The target is a DUF3467 domain-containing protein from Cytophagales. Its site combines a short strand, the loop and helix that follow it, and the C-terminal helix and tail. The binder is a nanobody, numbered sequentially along its chain rather than by an antibody scheme. All structures and outcomes here are computed, not measured in an assay.

Target sequence: MKVIFKPEGGFGFFPGLNKPLELSCDNLPEPEAHHLQELLNDACFFDLPSQSPESSRGADQKHYTIQVEDNGQAHSVAFSDTDANAALQNLVSYLSKKQQESRSGL

Starting nanobody: EVQLVESGGGLVQPGRSLTLSCAASGFTFSSASMTWYRQAPGKQRELVAFISSYFPYYADSVKGRFTISRDNAKNSIYLQMNSLRPEDTALYYCAAHVFASRGSIEYQTYWGQGTQVTVSS

Computed backbone of the complex, before any changes:
């Protein structure tokens, strides 16, 4: 299972400066892979309708695209920060932290 | 280079306590997830405790007895082991889960050499 996380928009956003996070569950420690699966399950991620980011939203709102690829199947959900329920906010918080950690590296 | 150095192992009687330490260097410690593993002779290596910036996690066999903690100022994690049992006898390893390089999205796991814990009457 691979998760692709792409935050966009909000204050100061510039296209091309924002690299997506890609996580492979095969490369995560087991507790983190389990936690990520729980976050997806709690959000009912695969039951959420796919949505394009809405262009008419306020320029200061942050938008997220989360894509999950599993066994050649993919599901993608796009939503704004203000539209995310608590389960989606928890998933975004985790993925945002992982993205920040990936920038630190060795 | 990444270095992980475990300490605090020893021989203890059942019911006693030990604290293990793992000192880390060569990576941005606050951004890493850290794990204690153990391996007893003839058994597979098993996860004991894990800690990220978000949460600790424990194997069922040690819940309520072991506590993992981290000190980012000292680049160290600790494993407080209370109510030790003979089945806790193992070589205990510290592991760091780190993004392999700047801009990389893949984790790499680095291992310490281990510290022996022996619980025997």
């Amino acid at each position: 299972m691979k998760v692709i996380f792409k935050p966009e928009g909000g204050f100061g956003f510039f296209p091309g400066l924002n690299k997506p996070l890609e996580l492979s569950c095969d490369n995560l420690p087991e507790p983190e892979a389990h936690h990520l699966q729980e976050l997806l399950n709690d959000a009912c991620f695969f039951d959420l309708p796919s949505q394009s980011p809405e262009s008419s939203r306020g320029a200061d709102q942050k938008h997220y695209t989360i894509q999950v690829e599993d066994n050649g199947q993919a599901h993608s959900v796009a939503f704004s920060d203000t539209d995310a329920n608590a389960a989606l906010q928890n998933l975004v918080s985790y993925l945002s932290k992982k993205q920040q950690e990936s920038r630190s590296g060795l | 280079e990444v270095q992980l150095v475990e300490s605090g192992g020893g021989l203890v009687q059942p019911g006693r306590s030990l604290t293990l330490s793992c000192a880390a260097s060569g990576f941005t410690f606050s951004s890493a997830s850290m794990t204690w593993y153990r391996q007893a002779p003839g058994k597979q290596r098993e996860l004991v405790a894990f800690i990220s910036s978000y949460f600790p996690y424990y194997a069922d066999s040690v819940k309520g007895r072991f506590t993992i903690s981290r000190d980012n100022a000292k680049n160290s994690i600790y494993l407080q082991m209370n109510s030790l049992r003979p089945e806790d006898t193992a070589l205990y390893y510290c592991a760091a889960h780190v993004f392999a390089s700047r801009g990389s999205i893949e984790y790499q796991t680095y291992w310490g050499q281990g510290t022996q814990v022996t619980v025997s009457s």

Each variant is built on the template, meaning the best design so far, and compared with it. Swaps always refer to the binder.

## Variant 1

Binder S31 in CDR1 contacts target E101 and hydrogen-bonds to target S104. In CDR3, F99 lies against target E101 and S102 and shares a backbone hydrogen bond with target L106, while binder S104 grazes target S102. Is the S31N, F99R, S104Y variant a tighter or a looser binder?

Result: Looser, by prediction. It cannot be placed reliably on the target. Losing the F99 ring may matter, but the swaps are not separated.

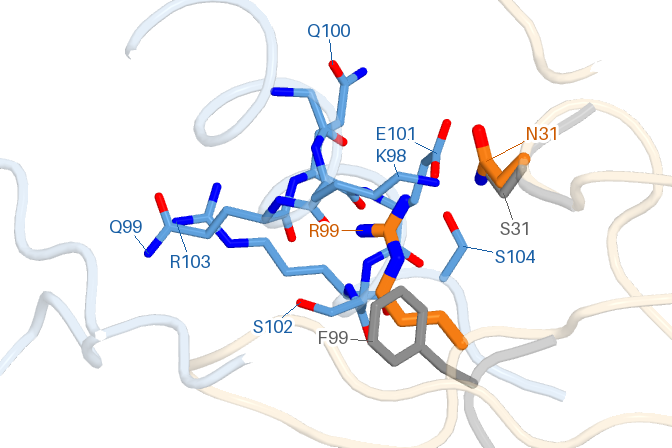
F99R and S31N overlaid on the template's pose near target E101, S102 and S104, with old side chains gray, new ones orange and target residues blue. Here and below, any dashes link polar atoms that lie close in one sampled model; only those that persist from model to model count as bonds in the text.

## Variant 2

Binder G26 brushes target L106, binder S31 meets target E101 and S104, and Y54 in CDR2 rests against target Y94 and K97. Do G26R, S31T and Y54R make a better or a worse binder?

Result: A worse one in the prediction, with an uncertain pose. An arginine beside target K97 could be repelled, though either companion swap may contribute.

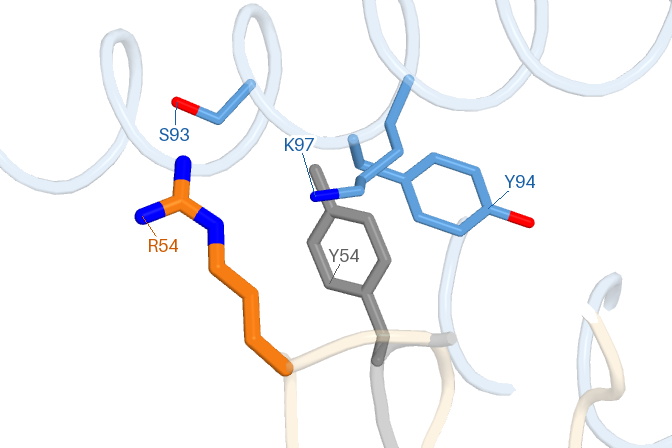
Y54R beside target S93, Y94 and K97.

## Variant 3

In CDR3, I105 leans on E22 of the target's strand. Is binding preserved with I105V?

Result: Yes, predicted binding is essentially preserved, and the template stays. Valine still reaches target E22, suggesting that isoleucine's extra carbon adds little.

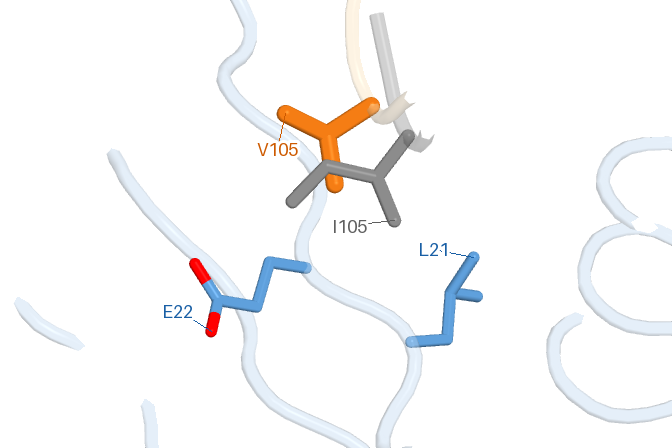
I105V next to target L21 and E22.

## Variant 4

I105P puts proline at that same contact with target E22. Which way, if any, does binding move?

Result: No change is predicted, and the swap is not kept. Proline also touches target E22. Since it restricts the backbone and lacks an amide hydrogen, this template apparently needs no hydrogen-bond donor here.

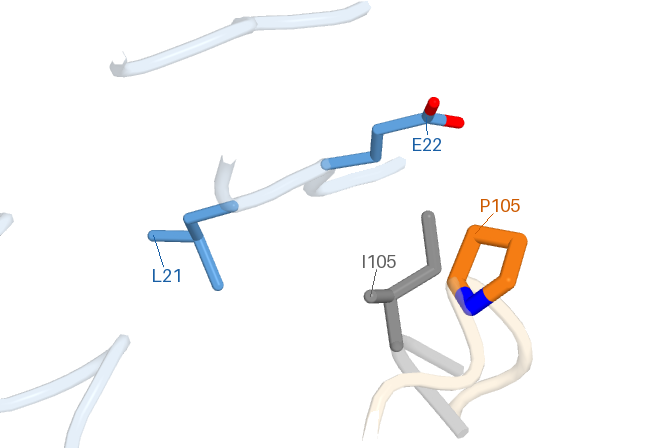
I105P next to target L21 and E22.

## Variant 5

Y54F removes the hydroxyl from the CDR2 ring lying against target Y94 and K97. Does the variant bind more tightly or more loosely?

Result: More tightly, as modelled, and it becomes the template. Phenylalanine keeps both contacts, although binder S31 loses its hydrogen bond to target S104. An aromatic ring and the carbon stem of a lysine offer a largely nonpolar surface, where a hydroxyl may give up water without gaining a partner.

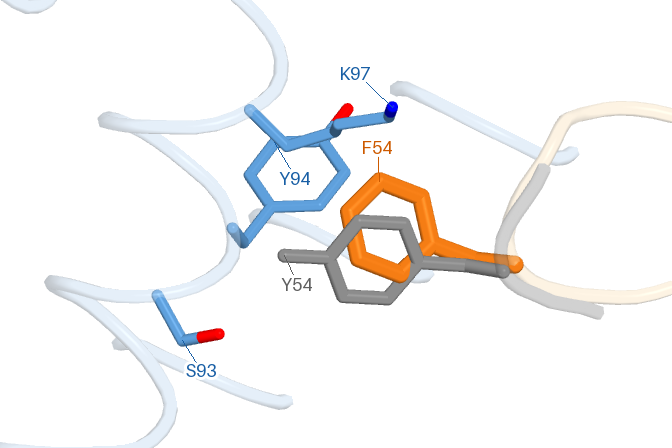
Y54F beside target S93, Y94 and K97.

## Variant 6

Binder S31 now touches target E101, binder F54 meets target Y94 and K97, and binder S101 skims target S102. Do S31Y, F54W and S101N leave us with a better or a worse binder?

Result: A worse predicted binder, without a dependable pose. All three side chains grow, so crowding is plausible, but we cannot locate it.

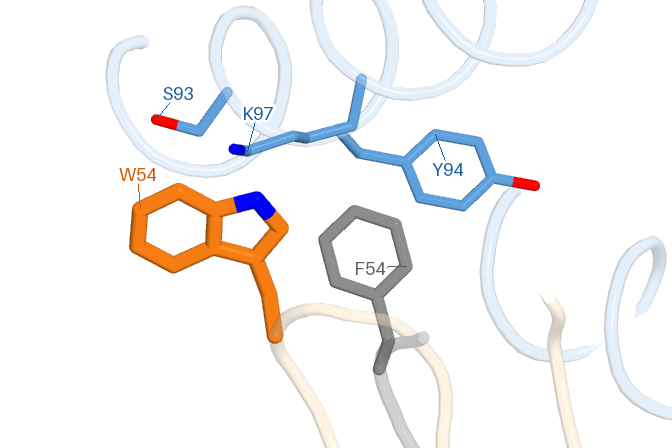
F54W beside target S93, Y94 and K97.

## Variant 7

E106 in CDR3 has no steady contact with the target. Is binding preserved when E106R reverses its charge?

Result: No, predicted binding is reduced, and the placement becomes uncertain. The contacts do not explain this loss.

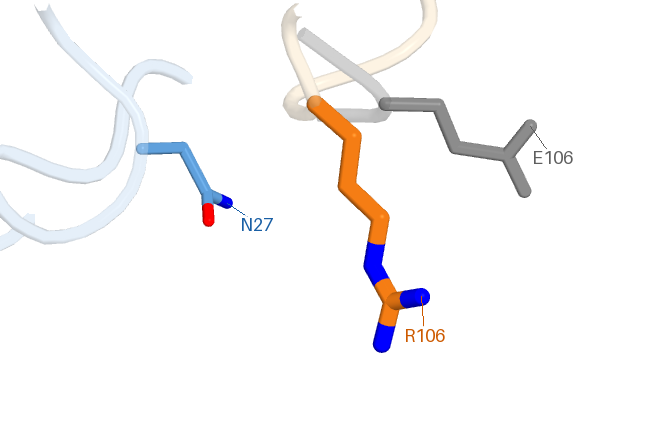
E106R near target N27.

## Variant 8

Along CDR3, H97 touches target P29, V98 meets target L106, and I105 meets target E22. In this template, binder Y107 lies against target L28 and P29 and hydrogen-bonds to target E32. In which direction do H97Y, V98P, I105L and Y107L move binding?

Result: Sharply downward in the prediction, with no trustworthy pose. Proline might distort the backbone beside binder F99, but four contacting residues change together and none can be singled out.

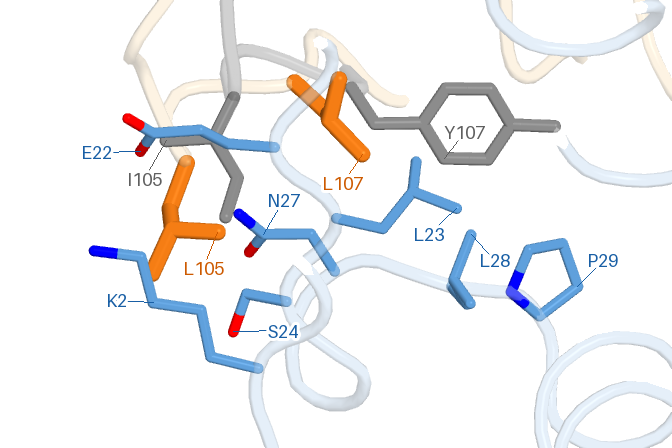
Y107L and I105L overlaid on the template's pose near target E22, L28 and P29.

## Variant 9

R102 in CDR3 lies alongside target R103. Is the R102T variant tighter or looser?

Result: Neither; computed affinity is comparable, and the template stays. Threonine makes no steady target contact, and binder I105 loses its contact with target E22. Both contacts therefore seem dispensable here.

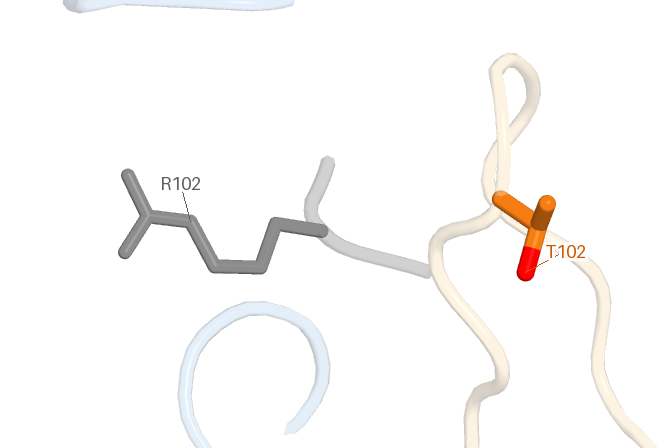
R102T, with the old binder laid onto the new pose and no target residue close enough to draw.

## Variant 10

F55 in CDR2 covers target P31 and H35. Does F55N make a better or a worse binder?

Result: A worse binder is predicted, and its pose is unresolved. This lone swap suggests that the broad phenyl ring supplies packing against the helix that a small polar amide cannot replace.

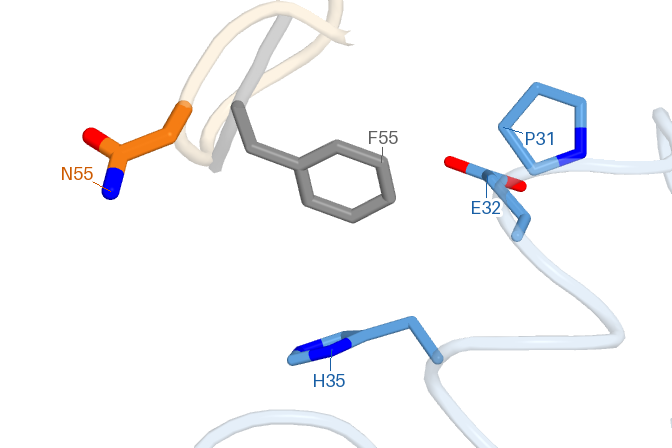
F55N near target P31, E32 and H35.

## Variant 11

Binder F27 grazes target L106, binder F54 meets target Y94 and K97, and binder Y107 contacts target L28, P29 and E32. Is binding preserved with F27V, F54Y and Y107H?

Result: No, predicted binding is greatly reduced, and no reliable pose emerges. F54Y undoes an earlier gain, which probably accounts for some of the loss. The smaller side chains at binder positions 27 and 107 may add to it.

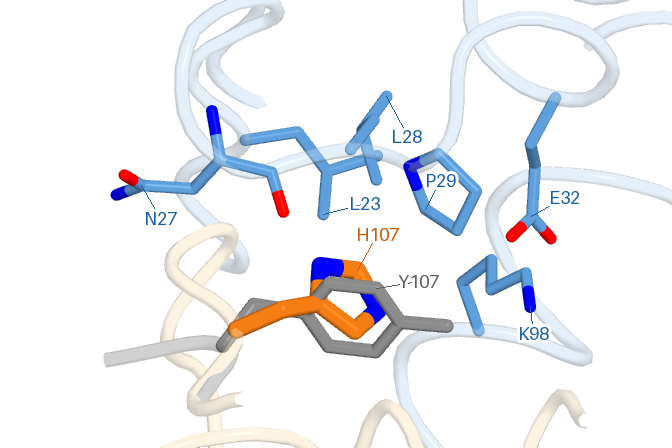
Y107H overlaid on the template's pose near target L28, P29 and E32.

## Variant 12

Now take G26I, F54Y, I105L and Y107I. On the target, the old glycine brushes L106, the phenylalanine meets Y94 and K97, the isoleucine meets E22, and the tyrosine reaches L28, P29 and E32. Which way does binding go?

Result: Downward; modelled binding deteriorates and the pose is doubtful. The restored hydroxyl at binder position 54 is again a suspect, so we learn little about the other swaps.

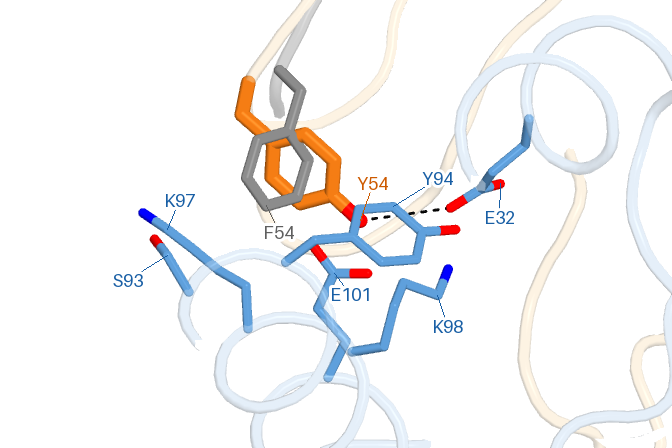
F54Y among target Y94, K97, K98 and E101.

## Variant 13

In CDR3, V98 rests on target L106, while binder A100 and G103 lightly touch target L106 and S102, respectively. Is the V98Q, A100S, G103A variant tighter or looser?

Result: Far looser, by prediction, with no settled placement. Polar glutamine may suit the target's leucine poorly, or the loop may need glycine's backbone freedom. This variant cannot distinguish those explanations.

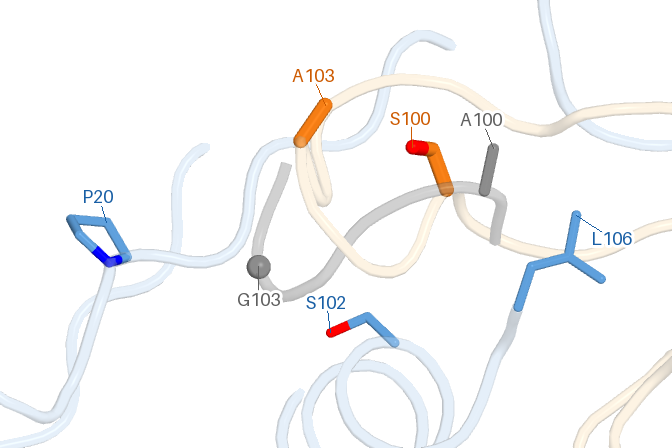
G103A and A100S overlaid on the template's pose near target P20, S102 and L106.

## Variant 14

Binder G26 skims target L106, binder F55 covers target P31 and H35, and binder Y107 meets target L28, P29 and E32. Do G26L, F55D and Y107D give a better or a worse binder?

Result: A much worse one, as computed, and the new contacts are unknown. Two aromatic rings give way to short acids, which plausibly costs packing and brings negative charge near target E32.

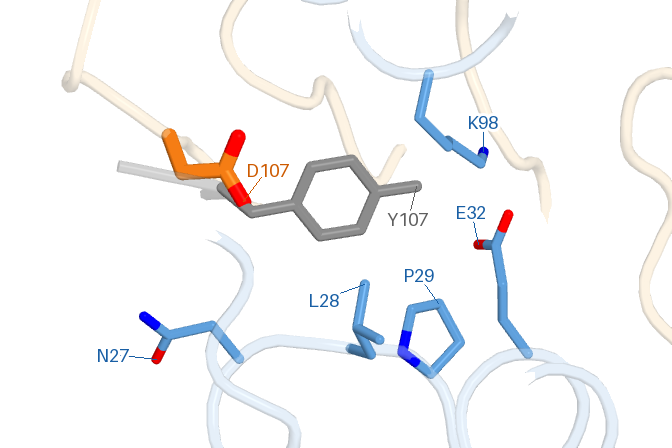
Y107D overlaid on the template's pose near target L28, P29, E32 and K98.

## Variant 15

Binder S33 and Y107 both hydrogen-bond to target E32, the tyrosine also touching target L28 and P29. Binder R102 adjoins target R103. Is binding preserved with S33R, R102Y and Y107H?

Result: No, predicted binding falls steeply, leaving the pose uncertain. Arginine may not fit where serine sits, and both partners of target E32 change at once. Y107H appears in a second large loss, but again in company.

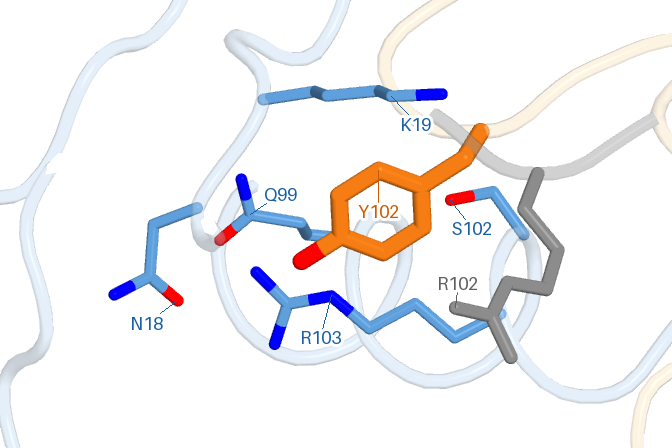
R102Y overlaid on the template's pose near target Q99, S102 and R103.

## Variant 16

In CDR2, F50 sits against target P29, P31 and E32, and S53 hydrogen-bonds to target E101. Binder G26 grazes target L106, and binder R102 meets target R103. In which direction do G26R, F50P, S53R and R102S take binding?

Result: Far downward in the prediction, without a credible pose. Proline removes a well-packed ring and could disturb the binder's backbone, while arginine at position 53 might repel target K97. Neither effect is isolated.

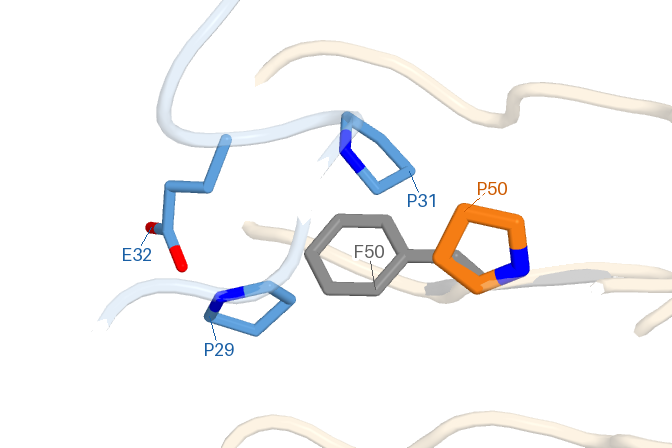
F50P overlaid on the template's pose near target P29, P31 and E32.

## Variant 17

I105H puts a polar ring where isoleucine touches target E22. Is this variant tighter or looser?

Result: Neither; predicted affinity matches the template, which stays. Histidine contacts target L21 and E22 and hydrogen-bonds to the latter's backbone. The added interactions may only repay the cost of taking polar groups out of water.

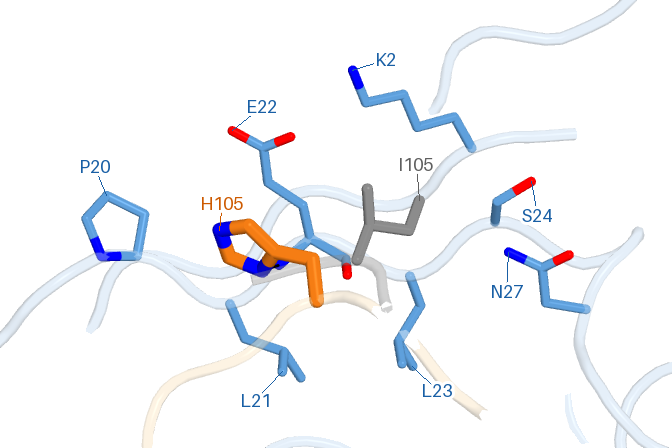
I105H along target L21, E22, L23 and S24.

## Variant 18

Binder S53 hydrogen-bonds to target E101, binder I105 touches target E22, and binder Y107 meets target L28, P29 and E32. Do S53D, I105V and Y107L make a better or a worse binder?

Result: A better predicted binder, and all three swaps enter the template. D53 forms a salt bridge with target K97. V105 keeps target E22 and gains a backbone hydrogen bond with target S24, while L107 nestles against target L28. Elsewhere, binder V2 and F27 settle against target L106 and binder S104 gains a backbone hydrogen bond to target S102, though binder T28 loses target S104.

Charge pairing and a reseated CDR3 are plausible reasons, but no swap earns sole credit. Recall that I105V alone is neutral on the starting design, and that Y107L also appears in variant 8's large loss.

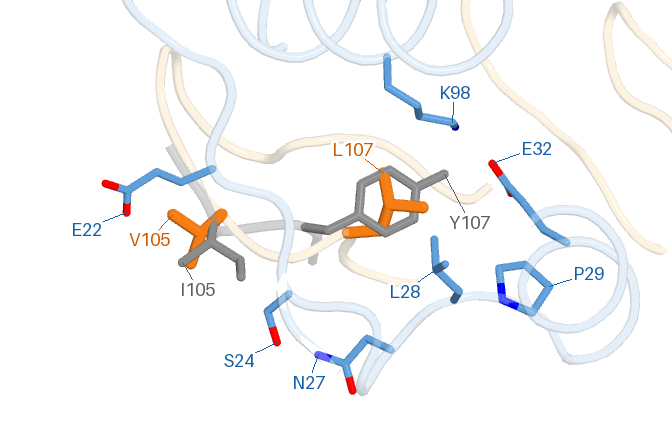
Y107L and I105V near target E22, S24, N27 and L28.

## Variant 19

Binder F50 lies against target P29, P31 and E32, binder A100 grazes target L106, and binder Q108 has no steady contact. Binder E106 now touches target S24, hydrogen-bonds to target N27 and sits near the like charge of target D26. Is binding preserved with F50Y, A100P, E106R and Q108E?

Result: Preserved and improved, by prediction, so this becomes the template. Y50 keeps the ring's contacts and adds a hydrogen bond to target E32. R106 lies along target S24 and N27 and forms a salt bridge with target D26. P100 and E108 only brush target L106 and N27, respectively. Binder Y110 gains contact with target L106, and binder S31 loses target E101.

E106R alone is unfavorable in variant 7, where the old glutamate has no steady contact. Here it may turn repulsion into attraction because the loop sits differently, although the companion swaps could instead supply the gain.

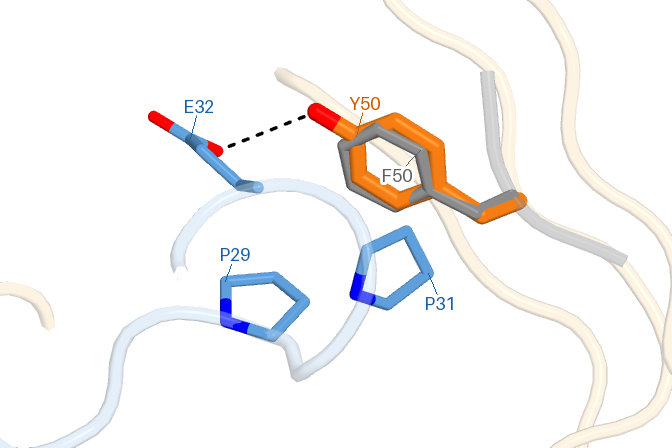
F50Y against target P29, P31 and E32.

## What the target wants

The best design is variant 19, predicted to bind far better than the start. It carries F50Y, S53D, Y54F, A100P, I105V, E106R, Y107L and Q108E.

Final sequence: EVQLVESGGGLVQPGRSLTLSCAASGFTFSSASMTWYRQAPGKQRELVAYISDFFPYYADSVKGRFTISRDNAKNSIYLQMNSLRPEDTALYYCAAHVFPSRGSVRLETYWGQGTQVTVSS

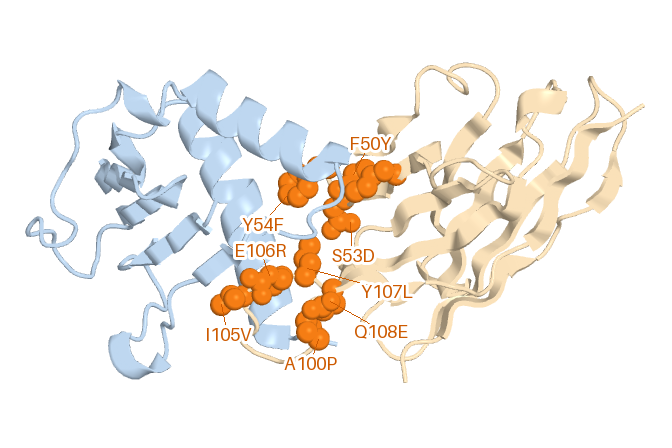
The final complex, with the target pale blue, the binder pale orange and side chains that differ from the start as orange spheres.

The predictions favor an aromatic CDR2 against the target's helices. Binder Y50, F55 and Y57, with framework L47, gather around target P31, while binder F54 meets target Y94 and K97. Single swaps give the clearest evidence: phenylalanine is preferred to tyrosine at 54 and to asparagine at 55.

They also favor nonpolar cover for target L106 from binder V2, F27, V98 and Y110, with binder F99 bonded to its backbone. Binder H97 and L107 cover target P29 and L28. Complementary charges, binder D53 facing target K97 and binder R106 facing target D26, accompany gains, but only within groups of swaps.

Binder position 105 accepts valine, proline or histidine, and 102 accepts threonine, at least on the templates tried. The predictions disfavor trading contacting rings for small polar or charged side chains. More tentatively, they warn against proline at 50, proline or glutamine at 98, and reversing a charge before it has a partner within reach.